# Minibinder variants against a Bacteroidota Nudix hydrolase domain-containing protein

The target is a Nudix hydrolase domain-containing protein from Bacteroidota.

Target sequence, possibly a single domain: MKKDIDFHPVTGVKLAIAREKVNGNTEWGVYIINHNMIELKNLMVTSKGYGLINGEETKTSTLRHMIEELGSESIAKIEPIDPKLFALNNEFWVSYYILDQIFDKKFVFVEGSMDEKNVQHIPALDLEGVLHP

Starting binder sequence: MSREEVLKKMKEYAKEAKEVYDLAVKYGADPGSVWFLKDLVEDLEWYYDVLYNSEDEGVLAMAKRALKRFKEDMEEVKKILKEVEELQ

Here is the predicted structure of the unmutated complex.
Amino acid sequence: MKKDIDFHPVTGVKLAIAREKVNGNTEWGVYIINHNMIELKNLMVTSKGYGLINGEETKTSTLRHMIEELGSESIAKIEPIDPKLFALNNEFWVSYYILDQIFDKKFVFVEGSMDEKNVQHIPALDLEGVLHP
Amino acid sequence: MSREEVLKKMKEYAKEAKEVYDLAVKYGADPGSVWFLKDLVEDLEWYYDVLYNSEDEGVLAMAKRALKRFKEDMEEVKKILKEVEELQ
């Protein structure tokens, strides 16, 4: 049974915040990676930031995205992200279908996690960034 | 529930939450409550639009799951309304 199925519906879905150079400028983005051998369907992503700025609680607006499908061993850029938001906790809720089941995964990039010392090459994206553990 | 019933409920909840939001802003309710109401209205409207533009059975299933959560959120809307009425 187990050797007939080689996919990981929760751990096989990864999320990263990564950067690229566009016309000499650094642009940061949020990327989802599907390492499964099957497509994700009806991929829904919400994102929000929260934390303290100057000792005051701050919450951003919630951003919402839907991607109809994300293929096997494929990536997608979900949204650009302003590096000023790295001072907050950035929470992403990801929901998707694999076959006929719904899966959810929460990713939190805590305040300070986007420190340059944590930035590494992410092979799946061929970009520098932080891959959520 | 049918697709049409889910759409109807989301629209009703969005209208109700928006009315409370407008009152909360007008009478200076707690900022956390104002944020919650704004976010809820945006969620309801987003799910309504997604479902309205899709006949995919998976989208309907996800919308039904969200509607169950929204029903609970509407109880918080009622609590906020009572608090706002005390500010009038």

All structures and effects on binding described here are computed, with each outcome resting on a score for the modelled interface and not on a measurement.

1. The first variant has serine in place of Glu86, a residue in the binder's third helix with no lasting contact with the target. The score is essentially unchanged, and the starting design is kept. Serine also makes no stable contact, so this position probably lies too far from the interface to matter.

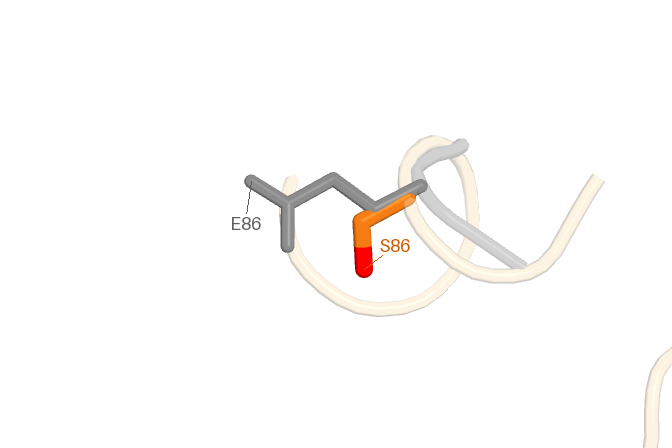
Serine (orange) in place of Glu86 (gray), with the old binder overlaid on the new pose and no target residue (blue in other close-ups) near enough to draw. In every panel, a dashed line is a polar contact in that particular model; a bond that most other predictions lack is treated as absent in the text.

2. Leucine goes in place of Asp56, a binder loop residue that hydrogen-bonds to target Asn42. The mutation is predicted to diminish binding greatly and is dropped. The binder can no longer be placed reliably on the target. Leucine's side chain cannot form hydrogen bonds, which may make it a poor neighbour for the amide of Asn42.

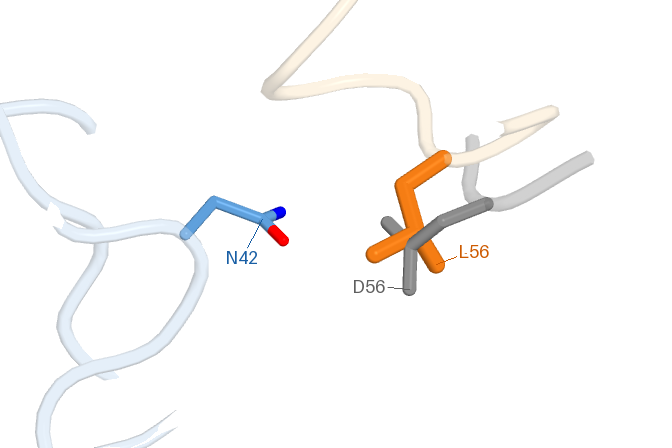
Leucine in place of Asp56, with target Asn42.

3. The third helix takes isoleucine in place of Gly58 and tryptophan in place of Met62. Gly58 grazes target Asn42 and Tyr97, while Met62 nestles among target Met44, Ser95, Tyr96, Tyr97 and Ile102. By the score, the variant is far inferior to the starting design, which stays. No dependable model of the complex emerges. Both mutations add bulk where the fit looks close, so crowding is plausible, but their effects cannot be separated.

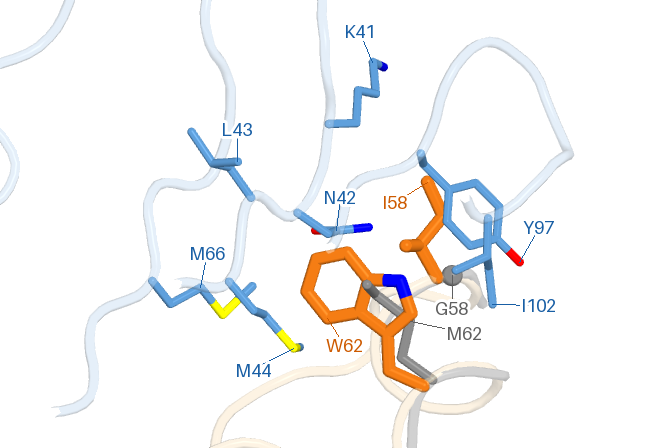
Isoleucine in place of Gly58 and tryptophan in place of Met62, overlaid on the earlier pose, with target residues including Asn42, Met44, Tyr97 and Ile102.

4. This variant carries lysine in place of Pro31, which sits in the binder's second helix without consistently touching the target. It is superior by the score and becomes the best design so far. Lys31 just reaches target Glu57. Binder Trp35 now lies against target Glu57 and Thr58, giving up its hydrogen bond to the backbone of target Thr60, and binder Asp39 gains a salt bridge to target Lys59. A positive charge near Glu57 may help draw this end of the helix into a better position.

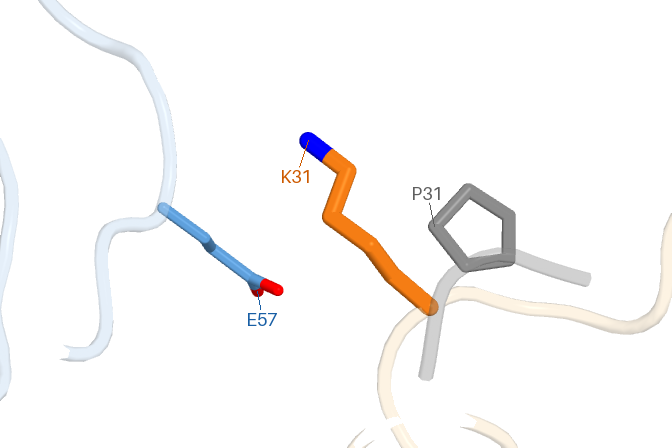
Lysine in place of Pro31, with target Glu57.

5. Methionine is put in place of Lys31, which brushes target Glu57. Binding is predicted to diminish sharply, so lysine stays. Met31 holds no regular contact with the target. Since methionine is similar in length but uncharged, the earlier gain probably owes more to lysine's charge than to the removal of proline, although so light a contact hardly explains the size of the loss.

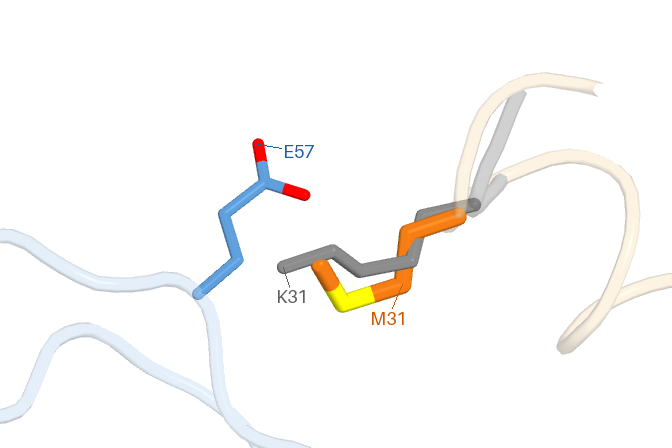
Methionine in place of Lys31, with target Glu57.

6. The second helix receives phenylalanine in place of Trp35, whose rings rest on target Glu57, Thr58 and Lys59. The score rates this variant far inferior to the best design so far, and tryptophan is retained. Phe35 keeps only the contact with Lys59. The smaller ring appears unable to cover the stretch of target strand that tryptophan spans.

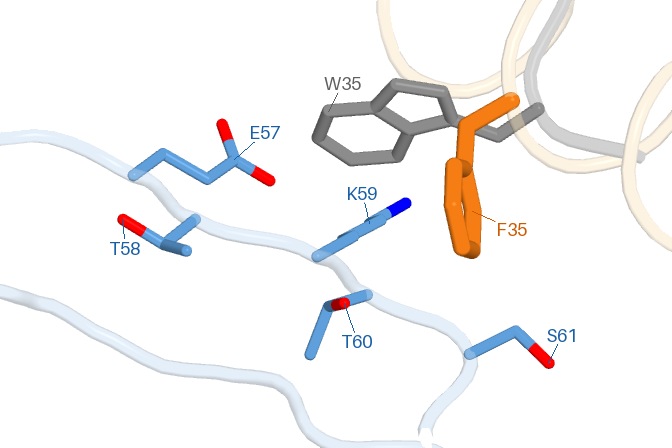
Phenylalanine in place of Trp35, with target Glu57 through Ser61.

7. Glycine in place of Asp39 is combined with lysine in place of Arg65. Asp39, in the second helix, forms a salt bridge with target Lys59 and a hydrogen bond with target Thr62. Arg65, in the third, leans on target Ile102, hydrogen-bonds to its backbone and pairs with target Asp104. The combination is predicted to diminish binding and is not kept. The binder adopts a different pose, in which Gly39 only skims target Arg64 and Lys65 has no persistent partner. Lost polar contacts are a likely cause, but either mutation could be responsible.

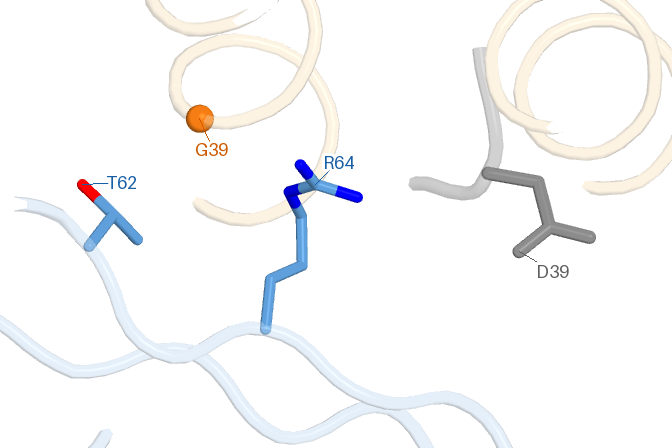
Glycine in place of Asp39, with the old binder overlaid on the new pose beside target Thr62 and Arg64.

8. Here tyrosine stands in place of Gly58, which lies just within reach of target Asn42 and Tyr97. The variant is much inferior by the score and is discarded. Its position on the target is uncertain, so new contacts cannot be assigned. Glycine may let the third helix approach more closely than an aromatic ring would allow.

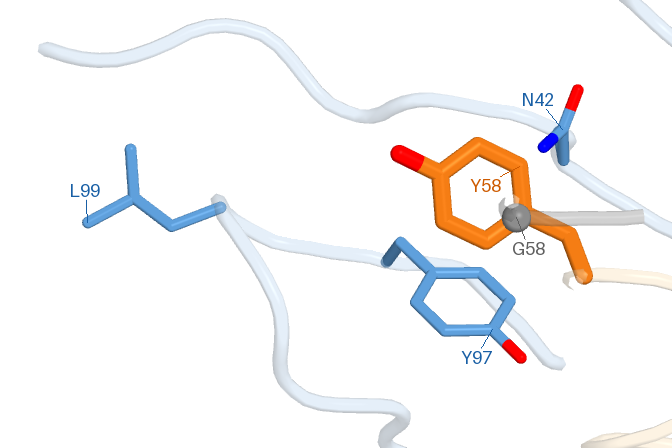
Tyrosine in place of Gly58, with target Asn42, Tyr97 and Leu99.

9. At the same site beside target Asn42 and Tyr97, glutamate goes in place of Gly58. This is predicted to diminish binding severely, and glycine remains. Again there is no trustworthy bound arrangement. A flexible acid fares much as an aromatic ring does, which suggests a shortage of room more than a dislike of one chemistry.

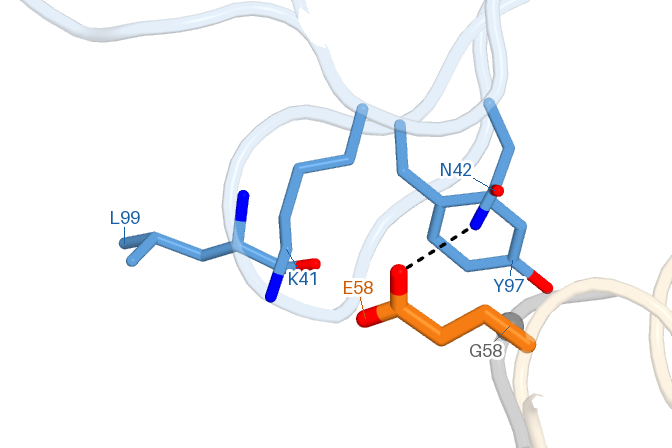
Glutamate in place of Gly58, with target Lys41, Asn42, Tyr97 and Leu99.

10. Arginine is put in place of Gly32, a second-helix residue with no sustained target contact. The mutation is predicted to boost binding and joins Lys31 in the best design so far. Arg32 forms a salt bridge with target Glu57, and farther along the helix binder Trp46 picks up contact with target Thr46. The gain probably comes from pairing directly with an acid that Lys31 only approaches. Replacing glycine may also steady the helix.

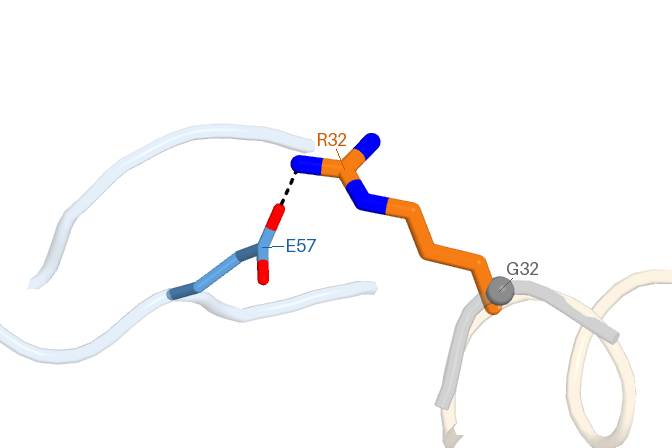
Arginine in place of Gly32, with target Glu57.

11. This variant has threonine in place of Lys31 and proline in place of Asp39. Lys31 lightly contacts target Glu57. Asp39 now forms salt bridges with target Lys59 and Arg64, and hydrogen-bonds to target Thr62 and, through its own backbone, to Arg64. The result is far inferior by the score, and neither mutation is carried forward. The complex cannot be modelled with confidence. Proline removes the acid and may distort the helix, while threonine removes a charge that seemed useful, so both could contribute.

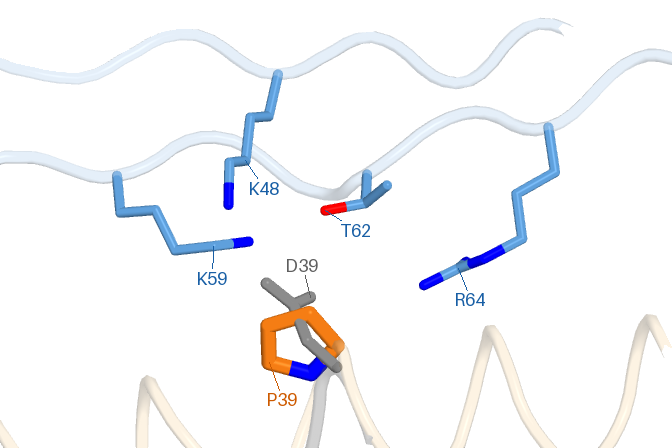
Proline in place of Asp39, overlaid on the earlier pose, with target Lys48, Lys59, Thr62 and Arg64.

12. Lysine in place of Arg32 comes with glutamate in place of Ala61. Arg32 pairs with target Glu57, and Ala61, in the third helix, sits at the edge of target Tyr97 and Ile102. Together the mutations are predicted to diminish binding, leaving the best design so far as it is. Lys32 preserves the salt bridge and Glu61 has the same faint contacts as alanine. However, binder Trp46 loses target Thr46, and binder Arg65 loses its hydrogen bond to the backbone of target Ile102. An acid may be unwelcome beside largely nonpolar side chains, but the contacts do not show which mutation is at fault.

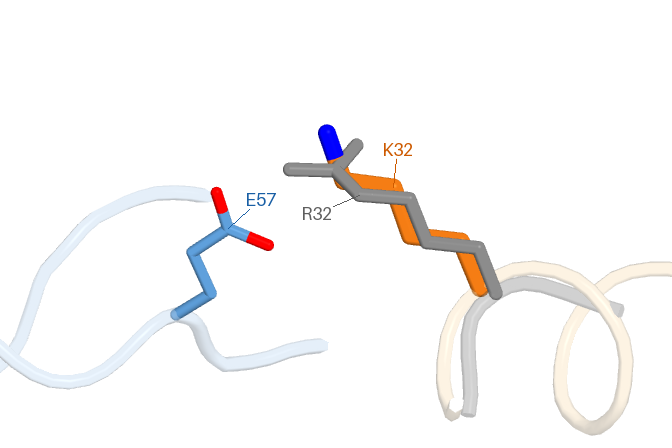
Lysine in place of Arg32, with target Glu57.

13. Phenylalanine goes in place of Trp46, which extends from the second helix across target Met44, Thr46, Arg64 and His65. The variant is comparable by the score, and the design keeps tryptophan. Phe46 stays against Arg64 and His65 but loses Met44 and Thr46. The contacts within reach of the smaller ring may therefore supply most of this position's contribution.

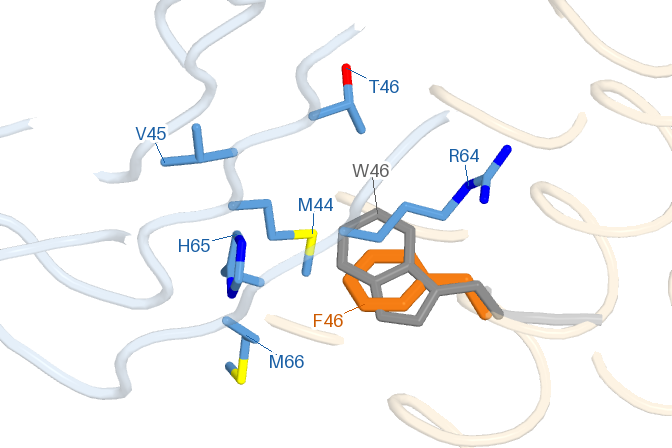
Phenylalanine in place of Trp46, with target Met44 through Thr46 and Arg64 through Met66.

14. Tyrosine in place of Gly58 is tried again, now in a binder carrying Arg32, with the glycine still in marginal contact with target Asn42 and Tyr97. It is predicted to diminish binding greatly and is set aside. As before, no reliable placement is found. The added salt bridge on the second helix apparently cannot offset the presumed crowding at the third.

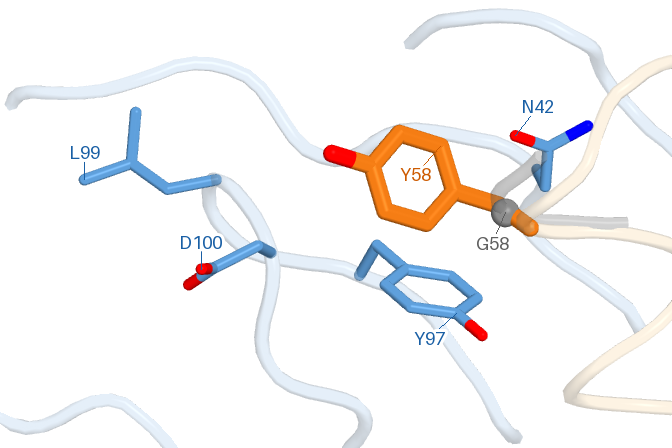
Tyrosine in place of Gly58, with target Asn42, Tyr97, Leu99 and Asp100.

15. This variant has asparagine in place of Leu44 and histidine in place of Arg65. Leu44, in the second helix, has no regular target partner. Arg65 rests on target Ile102, hydrogen-bonds to its backbone and forms a salt bridge with target Asp104. The pair is superior by the score, and both mutations enter the best design so far. His65 lies against Ile102 and Asp104 and hydrogen-bonds to the latter, while Asn44 makes no stable contact. Binder Trp46 trades target Thr46 for target Met66, which binder Val50 no longer covers. A compact ring may fit the target's strand more snugly than arginine, but an indirect effect of Asn44 cannot be excluded.

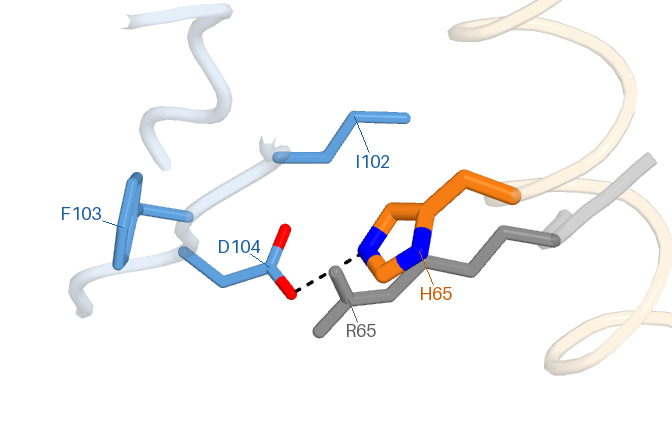
Histidine in place of Arg65, with target Ile102, Phe103 and Asp104.

16. Glutamine is put in place of Asp39, which by now forms salt bridges with target Lys48, Lys59 and Arg64 and a hydrogen bond with target Thr62. By the score the variant is far inferior, so aspartate stays. Gln39 hydrogen-bonds to Thr62 and Arg64 but cannot form salt bridges. Binder Arg32 also loses target Glu57, and binder Trp35 loses target Glu57 and Thr58, though binder Arg69 gains contact with target Trp93. The negative charge seems to anchor this part of the helix in a way that hydrogen bonds alone do not.

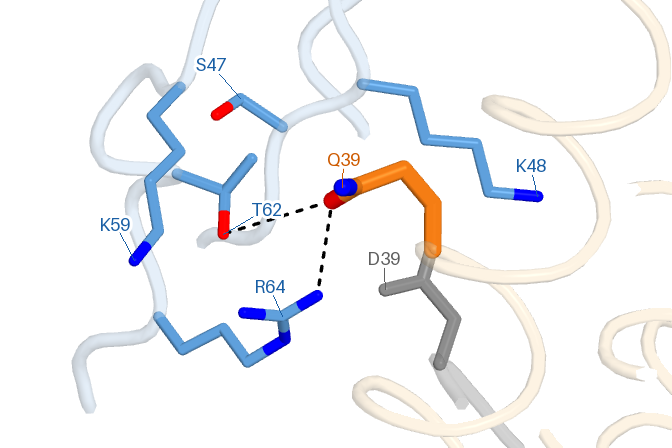
Glutamine in place of Asp39, with target Ser47, Lys48, Lys59, Thr62 and Arg64.

The best design overall is variant 15, which carries Lys31, Arg32, Asn44 and His65. It is far superior to the starting design by the score, and its interface is predicted with confidence.

Final binder sequence: MSREEVLKKMKEYAKEAKEVYDLAVKYGADKRSVWFLKDLVEDNEWYYDVLYNSEDEGVLAMAKHALKRFKEDMEEVKKILKEVEELQ

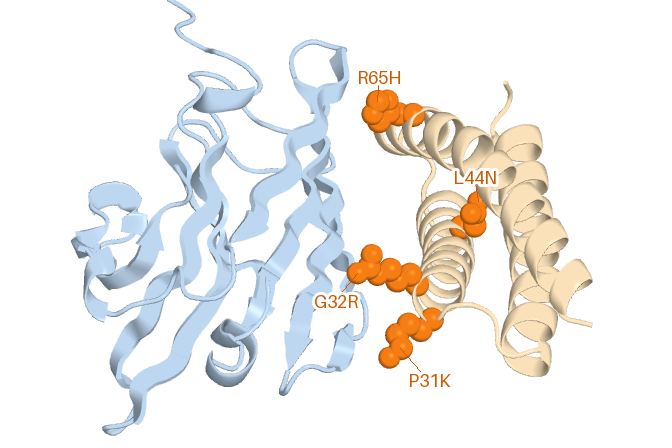
The final complex, with the target in pale blue, the binder in pale orange and the side chains that differ from the start as orange spheres.

Against this target, the predictions favor a second helix with complementary charges and aromatic side chains. Positive residues at binder positions 31 and 32 suit target Glu57. Binder Asp39 meets the basic patch of target Lys48, Lys59 and Arg64, and binder Glu42 and Asp43, neither of them varied, also pair with Arg64. Position 35 prefers the breadth of tryptophan over target Glu57 to Lys59, whereas position 46 accepts tryptophan or phenylalanine against target Arg64 and His65.

Around the third helix, the predictions favor a close fit: Asp56 in the preceding loop, Gly58, Ala61 against target Tyr97, Met62 in the largely hydrophobic patch around target Met44 and Ile102, and His65 beside target Asp104. Support for positions 61, 62 and 65 is less direct, because each is changed only alongside another mutation. The changes to avoid are removing the charge at binder position 31 or 39, shrinking the ring at 35, putting a hydrophobic residue such as leucine at 56 and adding bulk at 58.